Fitting a nanobody to a Pseudomonas winged helix protein

A surface that mixes oily side chains with charged and polar ones sets a binder an awkward problem: it has to cover the former without stranding the latter away from water. The target here, a winged helix-turn-helix domain-containing protein from Pseudomonas, offered such a mixture on its helices and loops. The binder was a nanobody of 126 residues. All the structures and binding effects described here came from computer prediction, and none was measured at the bench.

Target sequence: MPHPQIRSLSPQCELILYHLRKGHTITQRSALMDFGIAALPRRIADLKEFGHEIESIREENKFTGQRYVRYRLVQQKKTA

Starting nanobody: EVQLVESGGGLVQAGDSLRLSCTASGRTYNLNSMAWFRQAPGKEREFVSVISWDDGDTDYADSVRGRFSISADSAKNTVYLQMNSLKPEDTAVYYCAVLLFVYDSDGRPVGAKIHWGQGTQVTVSS

Folding the sequences together gives this model.
Amino acid sequence: MPHPQIRSLSPQCELILYHLRKGHTITQRSALMDFGIAALPRRIADLKEFGHEIESIREENKFTGQRYVRYRLVQQKKTA
Amino acid sequence: EVQLVESGGGLVQAGDSLRLSCTASGRTYNLNSMAWFRQAPGKEREFVSVISWDDGDTDYADSVRGRFSISADSAKNTVYLQMNSLKPEDTAVYYCAVLLFVYDSDGRPVGAKIHWGQGTQVTVSS
Repeated sequence: MPHPQIRSLSPQCELILYHLRKGHTITQRSALMDFGIAALPRRIADLKEFGHEIESIREENKFTGQRYVRYRLVQQKKTA
Repeated sequence: EVQLVESGGGLVQAGDSLRLSCTASGRTYNLNSMAWFRQAPGKEREFVSVISWDDGDTDYADSVRGRFSISADSAKNTVYLQMNSLKPEDTAVYYCAVLLFVYDSDGRPVGAKIHWGQGTQVTVSS
């Protein structure tokens, strides 16, 4: 993949990345309820295009049967 | 800090339309998005619709998609909810919400805060 041209991530993308880097995960519901982010799949796609490795985990609420995706940053070992 | 003024609620019959509005004032320089939620008696507050302030991107709960439309006048920090083809199950208190970015000392967004309006009653009779 060619080296991507650096463009500013949107503030919503930066917020998601910060949250994921702390070891938290995010779903479409939590992004909306906690951060006001409506289009999480698009923001995740933007982050992947920027070079971040993000795992998509399919889950189901066992009480309601609803299916959803949980996103997690594939983190690297801290060196400091 | 942020103040919200909501209007447009009322009593209507099934099939009617209503238009809600909400204006945010005060400290809005870090405005991320504006949204509508609703709470029916005995139920939890649920998401209705949201609009992103930077690019105008929108989303809707499945129960209202195709019937409700969110729009914004960014010059006035005002959001509207056009509610068409109203059903009795749309009866609820509708809340405007403003979502503001929280920035750290380096100017990076690290969180958000929600500011809620007082709510406006929408009642749809059959």

Residues are numbered sequentially along each chain, without an antibody numbering scheme. Every mutation was in the nanobody, and each trial was built on and compared with the best design so far.

The first trial, S52→G + I114→R, brought a large increase in predicted affinity. In CDR2, S52 had only brushed the target's Q12 and R43, and glycine made no lasting contact. In CDR3, I114 had grazed the target's M33, whereas arginine hydrogen bonded to its backbone. The nanobody's D57 also gained a salt bridge to target R43 and packing against A39, while its P109 reached target L15. The new hydrogen bond may have helped, as may extra room around CDR2, but neither mutation was tested alone. Both were carried forward.

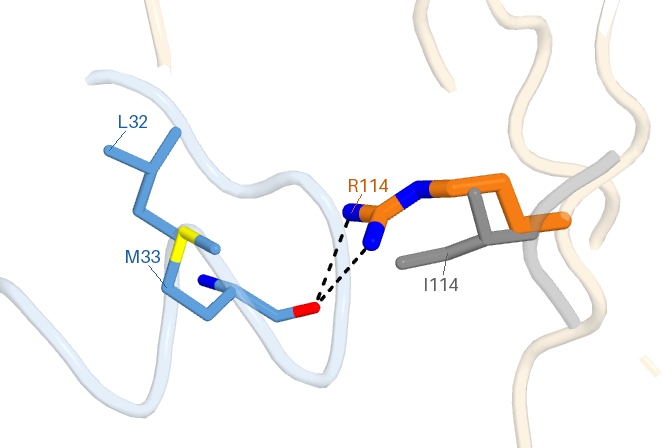
I114→R beside target L32 and M33, with the old side chain in gray, the new one in orange and target residues in blue. The close-ups each come from a single predicted structure, whose polar contacts are dashed; the description keeps to bonds found in a majority of the models.

With S33→T + D57→W, the nanobody was predicted to bind far worse. Threonine kept the serine's hydrogen bond to the backbone of target G36 and added some packing there. Tryptophan lay against the target's A38 and A39 but gave up the aspartate's salt bridges to R42 and R43. Lost charge pairing was the likelier cause, though the paired mutations left that uncertain.

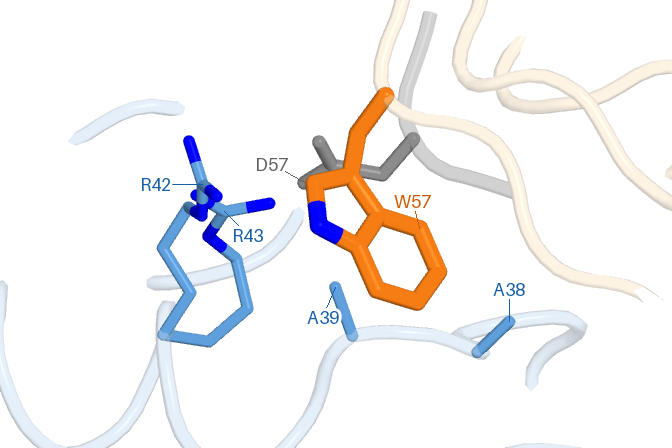
D57→W with target A38, A39, R42 and R43.

V110→I left predicted affinity about the same. Either side chain packed against the target's Y18, and the nanobody's P109 lost touch with target L15. The extra carbon seemed to offer no net benefit, and valine stayed.

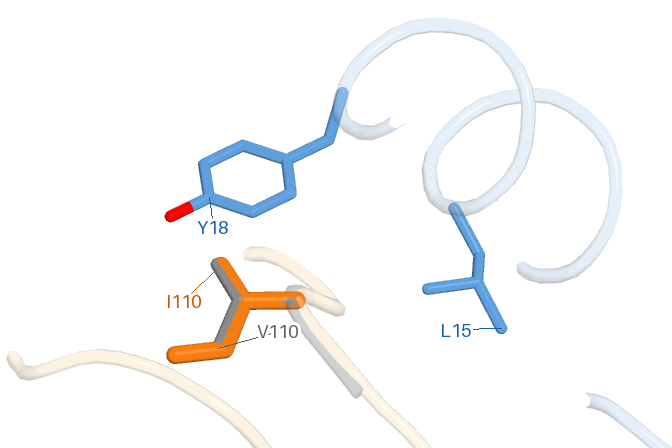
V110→I with target L15 and Y18.

For D57→L, the predicted effect was strongly negative. Leucine still leaned on the target's R42, but the salt bridges to R42 and R43 were gone, along with the contact to A39. Leucine branches much as aspartate does but carries no charge, so this single mutation suggested that the arginines needed an acidic partner.

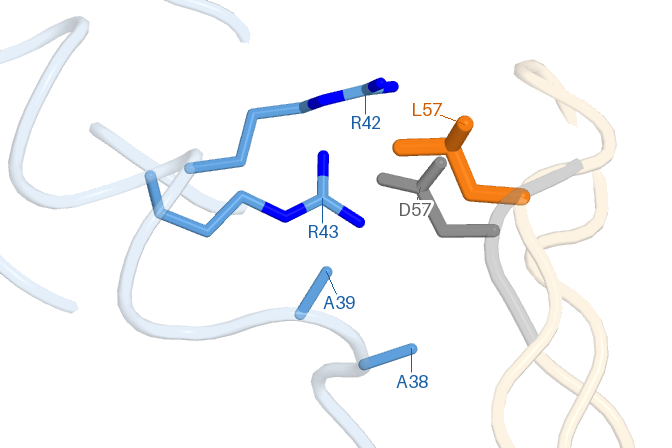
D57→L with target A38, A39, R42 and R43.

Predicted affinity decreased with F101→L. The phenylalanine in CDR3 had rested against the target's P11, Q12 and L15, while leucine only skimmed P11 and L15. Being hydrophobic was apparently not enough here, and the broad ring probably filled space that the smaller side chain could not.

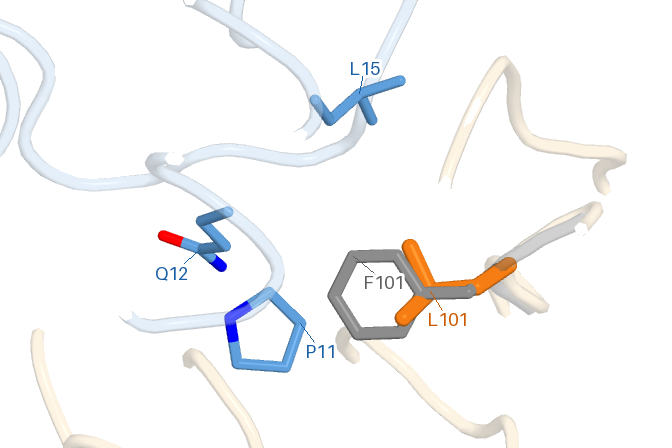
F101→L with target P11, Q12 and L15.

The P109→M variant was predicted to bind much worse. Proline had packed against the target's P11, E14 and L15, but with methionine the complex could not be modelled reliably, leaving no new contacts to inspect. A long, flexible side chain may have suited this spot poorly.

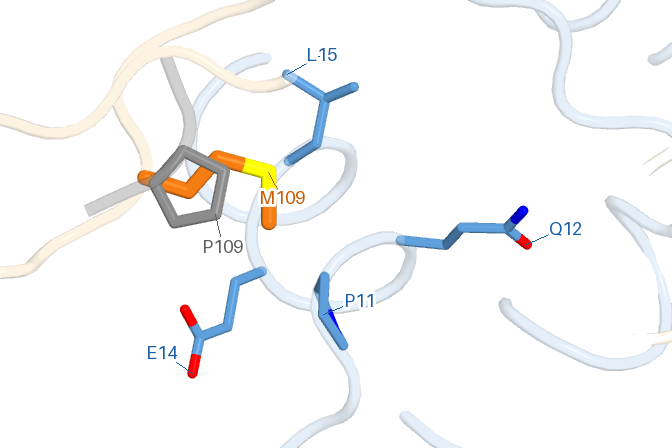
P109→M with target P11, Q12, E14 and L15.

Next came V50→I + R114→G, and predicted affinity decreased sharply. V50 had sat against the target's L32 and A38, and R114 had supplied the hydrogen bond to the backbone of target M33. The variant's placement on the target was uncertain. Crowding by isoleucine, removal of the arginine, or both could have been responsible.

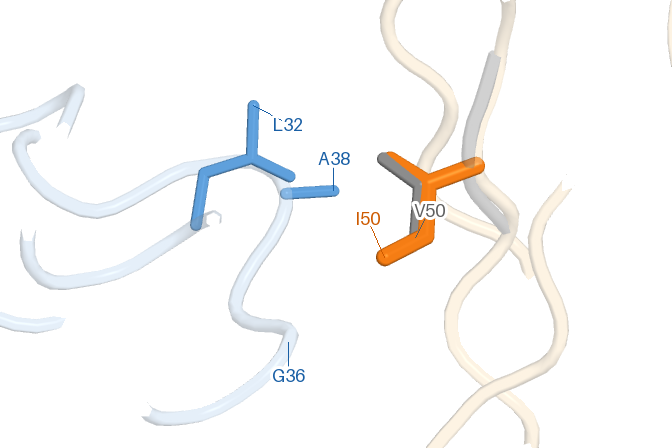
V50→I with target L32, G36 and A38, the variant overlaid on the earlier design's pose.

D55→G had a large negative predicted effect. The aspartate had formed a salt bridge with the target's R43, whereas glycine made no persistent contact, and the nanobody's D57 also stopped packing against target R42. One acid in CDR2 seemed unable to cover for the other, although glycine may also have loosened the loop.

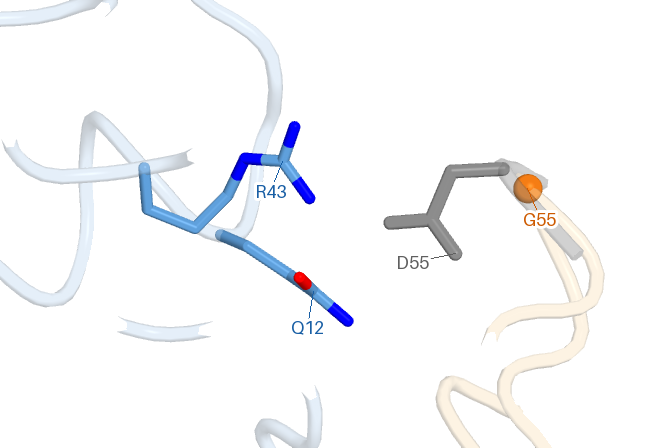
D55→G with target Q12 and R43.

The pair N32→S + T58→S was predicted to bind far worse. In CDR1, N32 had hydrogen bonded to the target's Q12 and to the backbone of F35, and the shorter serine reached only Q12. Position 58 just grazed target A38 before and after. The nanobody's L99 and P109 also lost their packing on target G36 and L15, respectively. The missing backbone bond was a plausible cause, but it was not isolated.

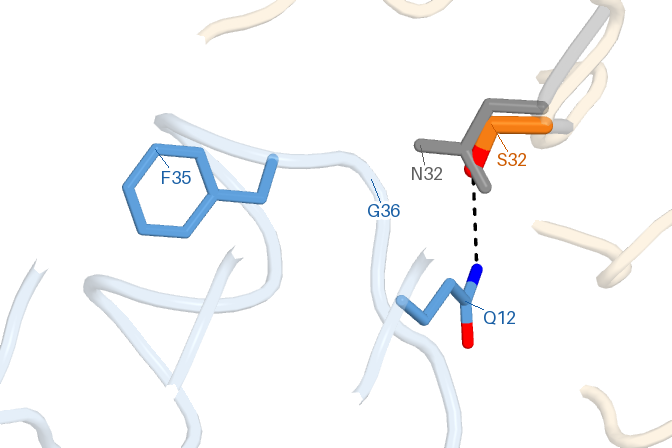
N32→S with target Q12, F35 and G36.

For A112→V, the predicted effect was positive. Alanine and valine both packed against the target's F35, while the nanobody's L99 lost its contacts with target F35 and G36. The contacts alone did not explain the gain, though a somewhat larger side chain may have fitted the ring more snugly. This became the best design so far.

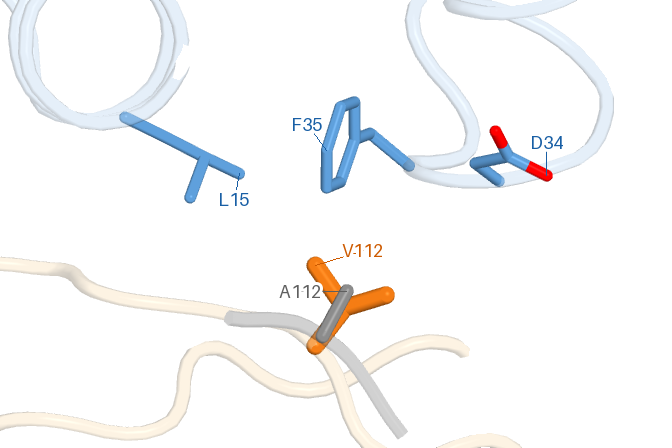
A112→V with target L15, D34 and F35.

V112→T then made little difference to predicted affinity. Threonine kept the packing on target F35 and added a hydrogen bond to the backbone of D34, and the nanobody's L99 regained contact with F35. Since valine and threonine are nearly the same shape, a small branched side chain seemed to matter more than polarity. Valine was retained.

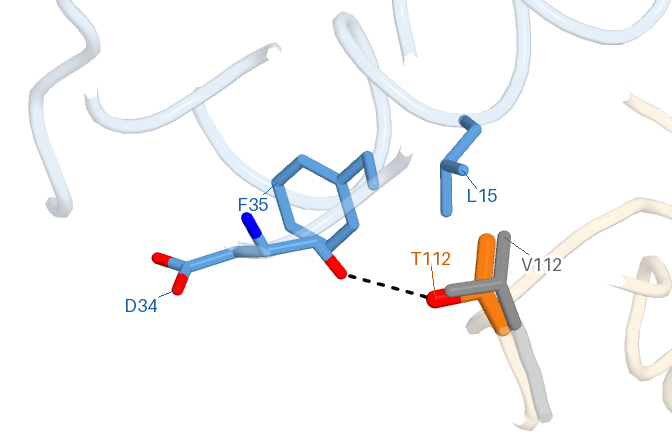
V112→T with target L15, D34 and F35.

Predicted affinity decreased steeply with S33→D + P109→D. The serine had hydrogen bonded to the backbone of target G36, and the proline had packed on the target's P11, E14 and L15. No dependable arrangement emerged for the variant. Aspartate at 109 might have been repelled by E14, and at 33 it would have lacked serine's hydrogen bond donor, but these explanations could not be separated.

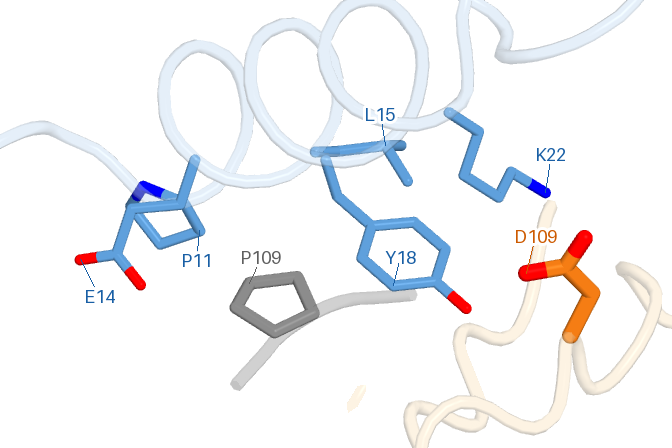
P109→D with target P11, E14, L15, Y18 and K22, the variant overlaid on the earlier design's pose.

The predicted effect of P109→I was roughly neutral. Isoleucine held on to the target's P11 and L15 but not E14, and the nanobody's F101 lost its packing on L15. Proline stayed, yet its ring appeared dispensable. Taken with the methionine result, this suggested a preference for a compact nonpolar side chain.

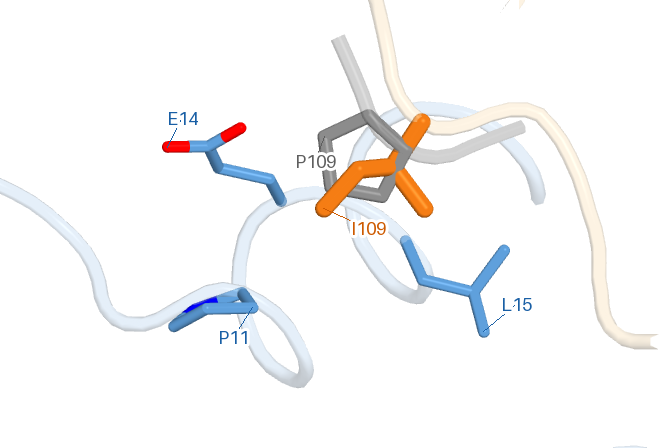
P109→I with target P11, E14 and L15.

R108→F was predicted to bind about as well as the best design so far. Arginine had only brushed the target's E14, while phenylalanine packed against E14 and Y18. The added contact brought no clear reward, perhaps because it came at the cost of a positive charge near the glutamate. The mutation was not kept.

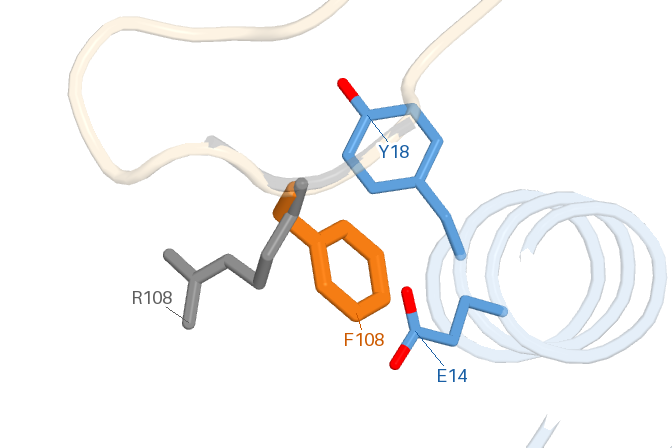
R108→F with target E14 and Y18.

For V110→M + G111→I, the predicted effect was heavily negative. Methionine packed on the target's Y18 as valine had, and position 111 grazed target L15 either way, so the contacts did not account for the drop. Glycine can adopt backbone angles that isoleucine cannot, and its replacement may have strained CDR3, but methionine could also have contributed.

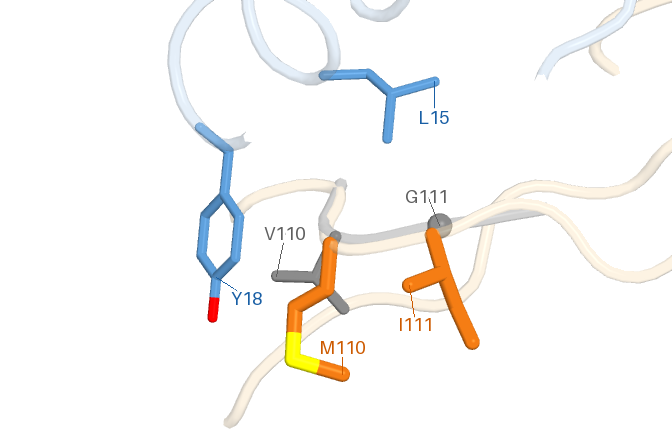
V110→M + G111→I with target L15 and Y18.

With D57→P, the nanobody was predicted to bind worse. Proline kept the contact with the target's A39 but lost the packing on R42 and the salt bridges to R42 and R43. The contacts did not reveal why the penalty was milder than with leucine. Still, every variant lacking this aspartate fell behind, consistent with a need for its charge.

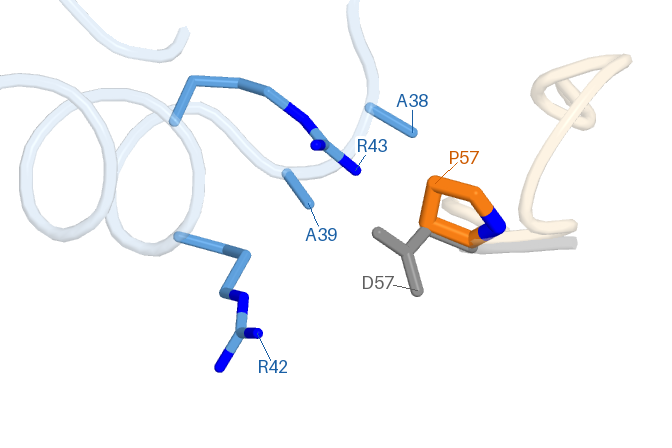
D57→P with target A38, A39, R42 and R43.

The best design overall carried S52→G + I114→R + A112→V. It was predicted to bind far better than the starting nanobody, with a confidently modelled interface.

Final nanobody: EVQLVESGGGLVQAGDSLRLSCTASGRTYNLNSMAWFRQAPGKEREFVSVIGWDDGDTDYADSVRGRFSISADSAKNTVYLQMNSLKPEDTAVYYCAVLLFVYDSDGRPVGVKRHWGQGTQVTVSS

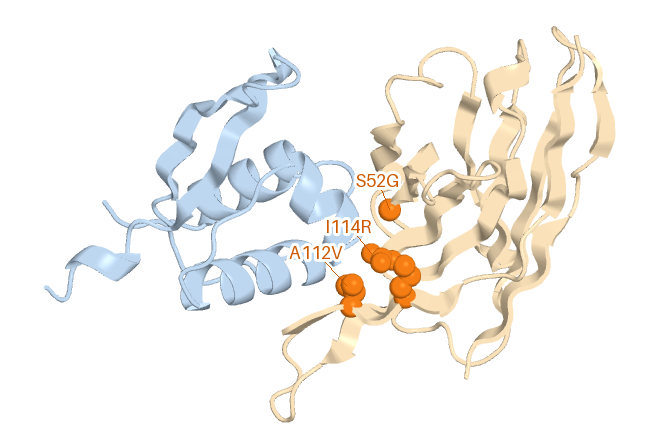
The whole final complex, with the target in pale blue, the nanobody in pale orange and side chains that differ from the start as orange spheres.

Against this target, the predictions favored acids at nanobody positions 55 and 57, facing the target's R42 and R43. They also favored fitted packing from CDR3: an aromatic ring at 101 over target P11, Q12 and L15, compact proline or isoleucine at 109 beside it, valine or isoleucine at 110 against Y18, and valine or threonine at 112 against F35.

The modelled interface also included hydrogen bonds from the nanobody's N32, S33 and R114 to the target backbone at F35, G36 and M33, respectively, and from its D59 to target Q28. Nanobody F37, F47 and V50 covered the nonpolar patch formed by target L32, M33 and A38. None of these binder residues was mutated alone, so their individual worth remained uncertain.

The predictions argued against removing either the D55 or D57 charge, shrinking F101 to leucine, or placing methionine at 109. Paired trials gave more tentative reasons to leave the nanobody's N32 and G111 alone. Extra contacts did not by themselves raise predicted affinity, and the favored designs matched charge at the target's arginines and shape along its nonpolar surfaces.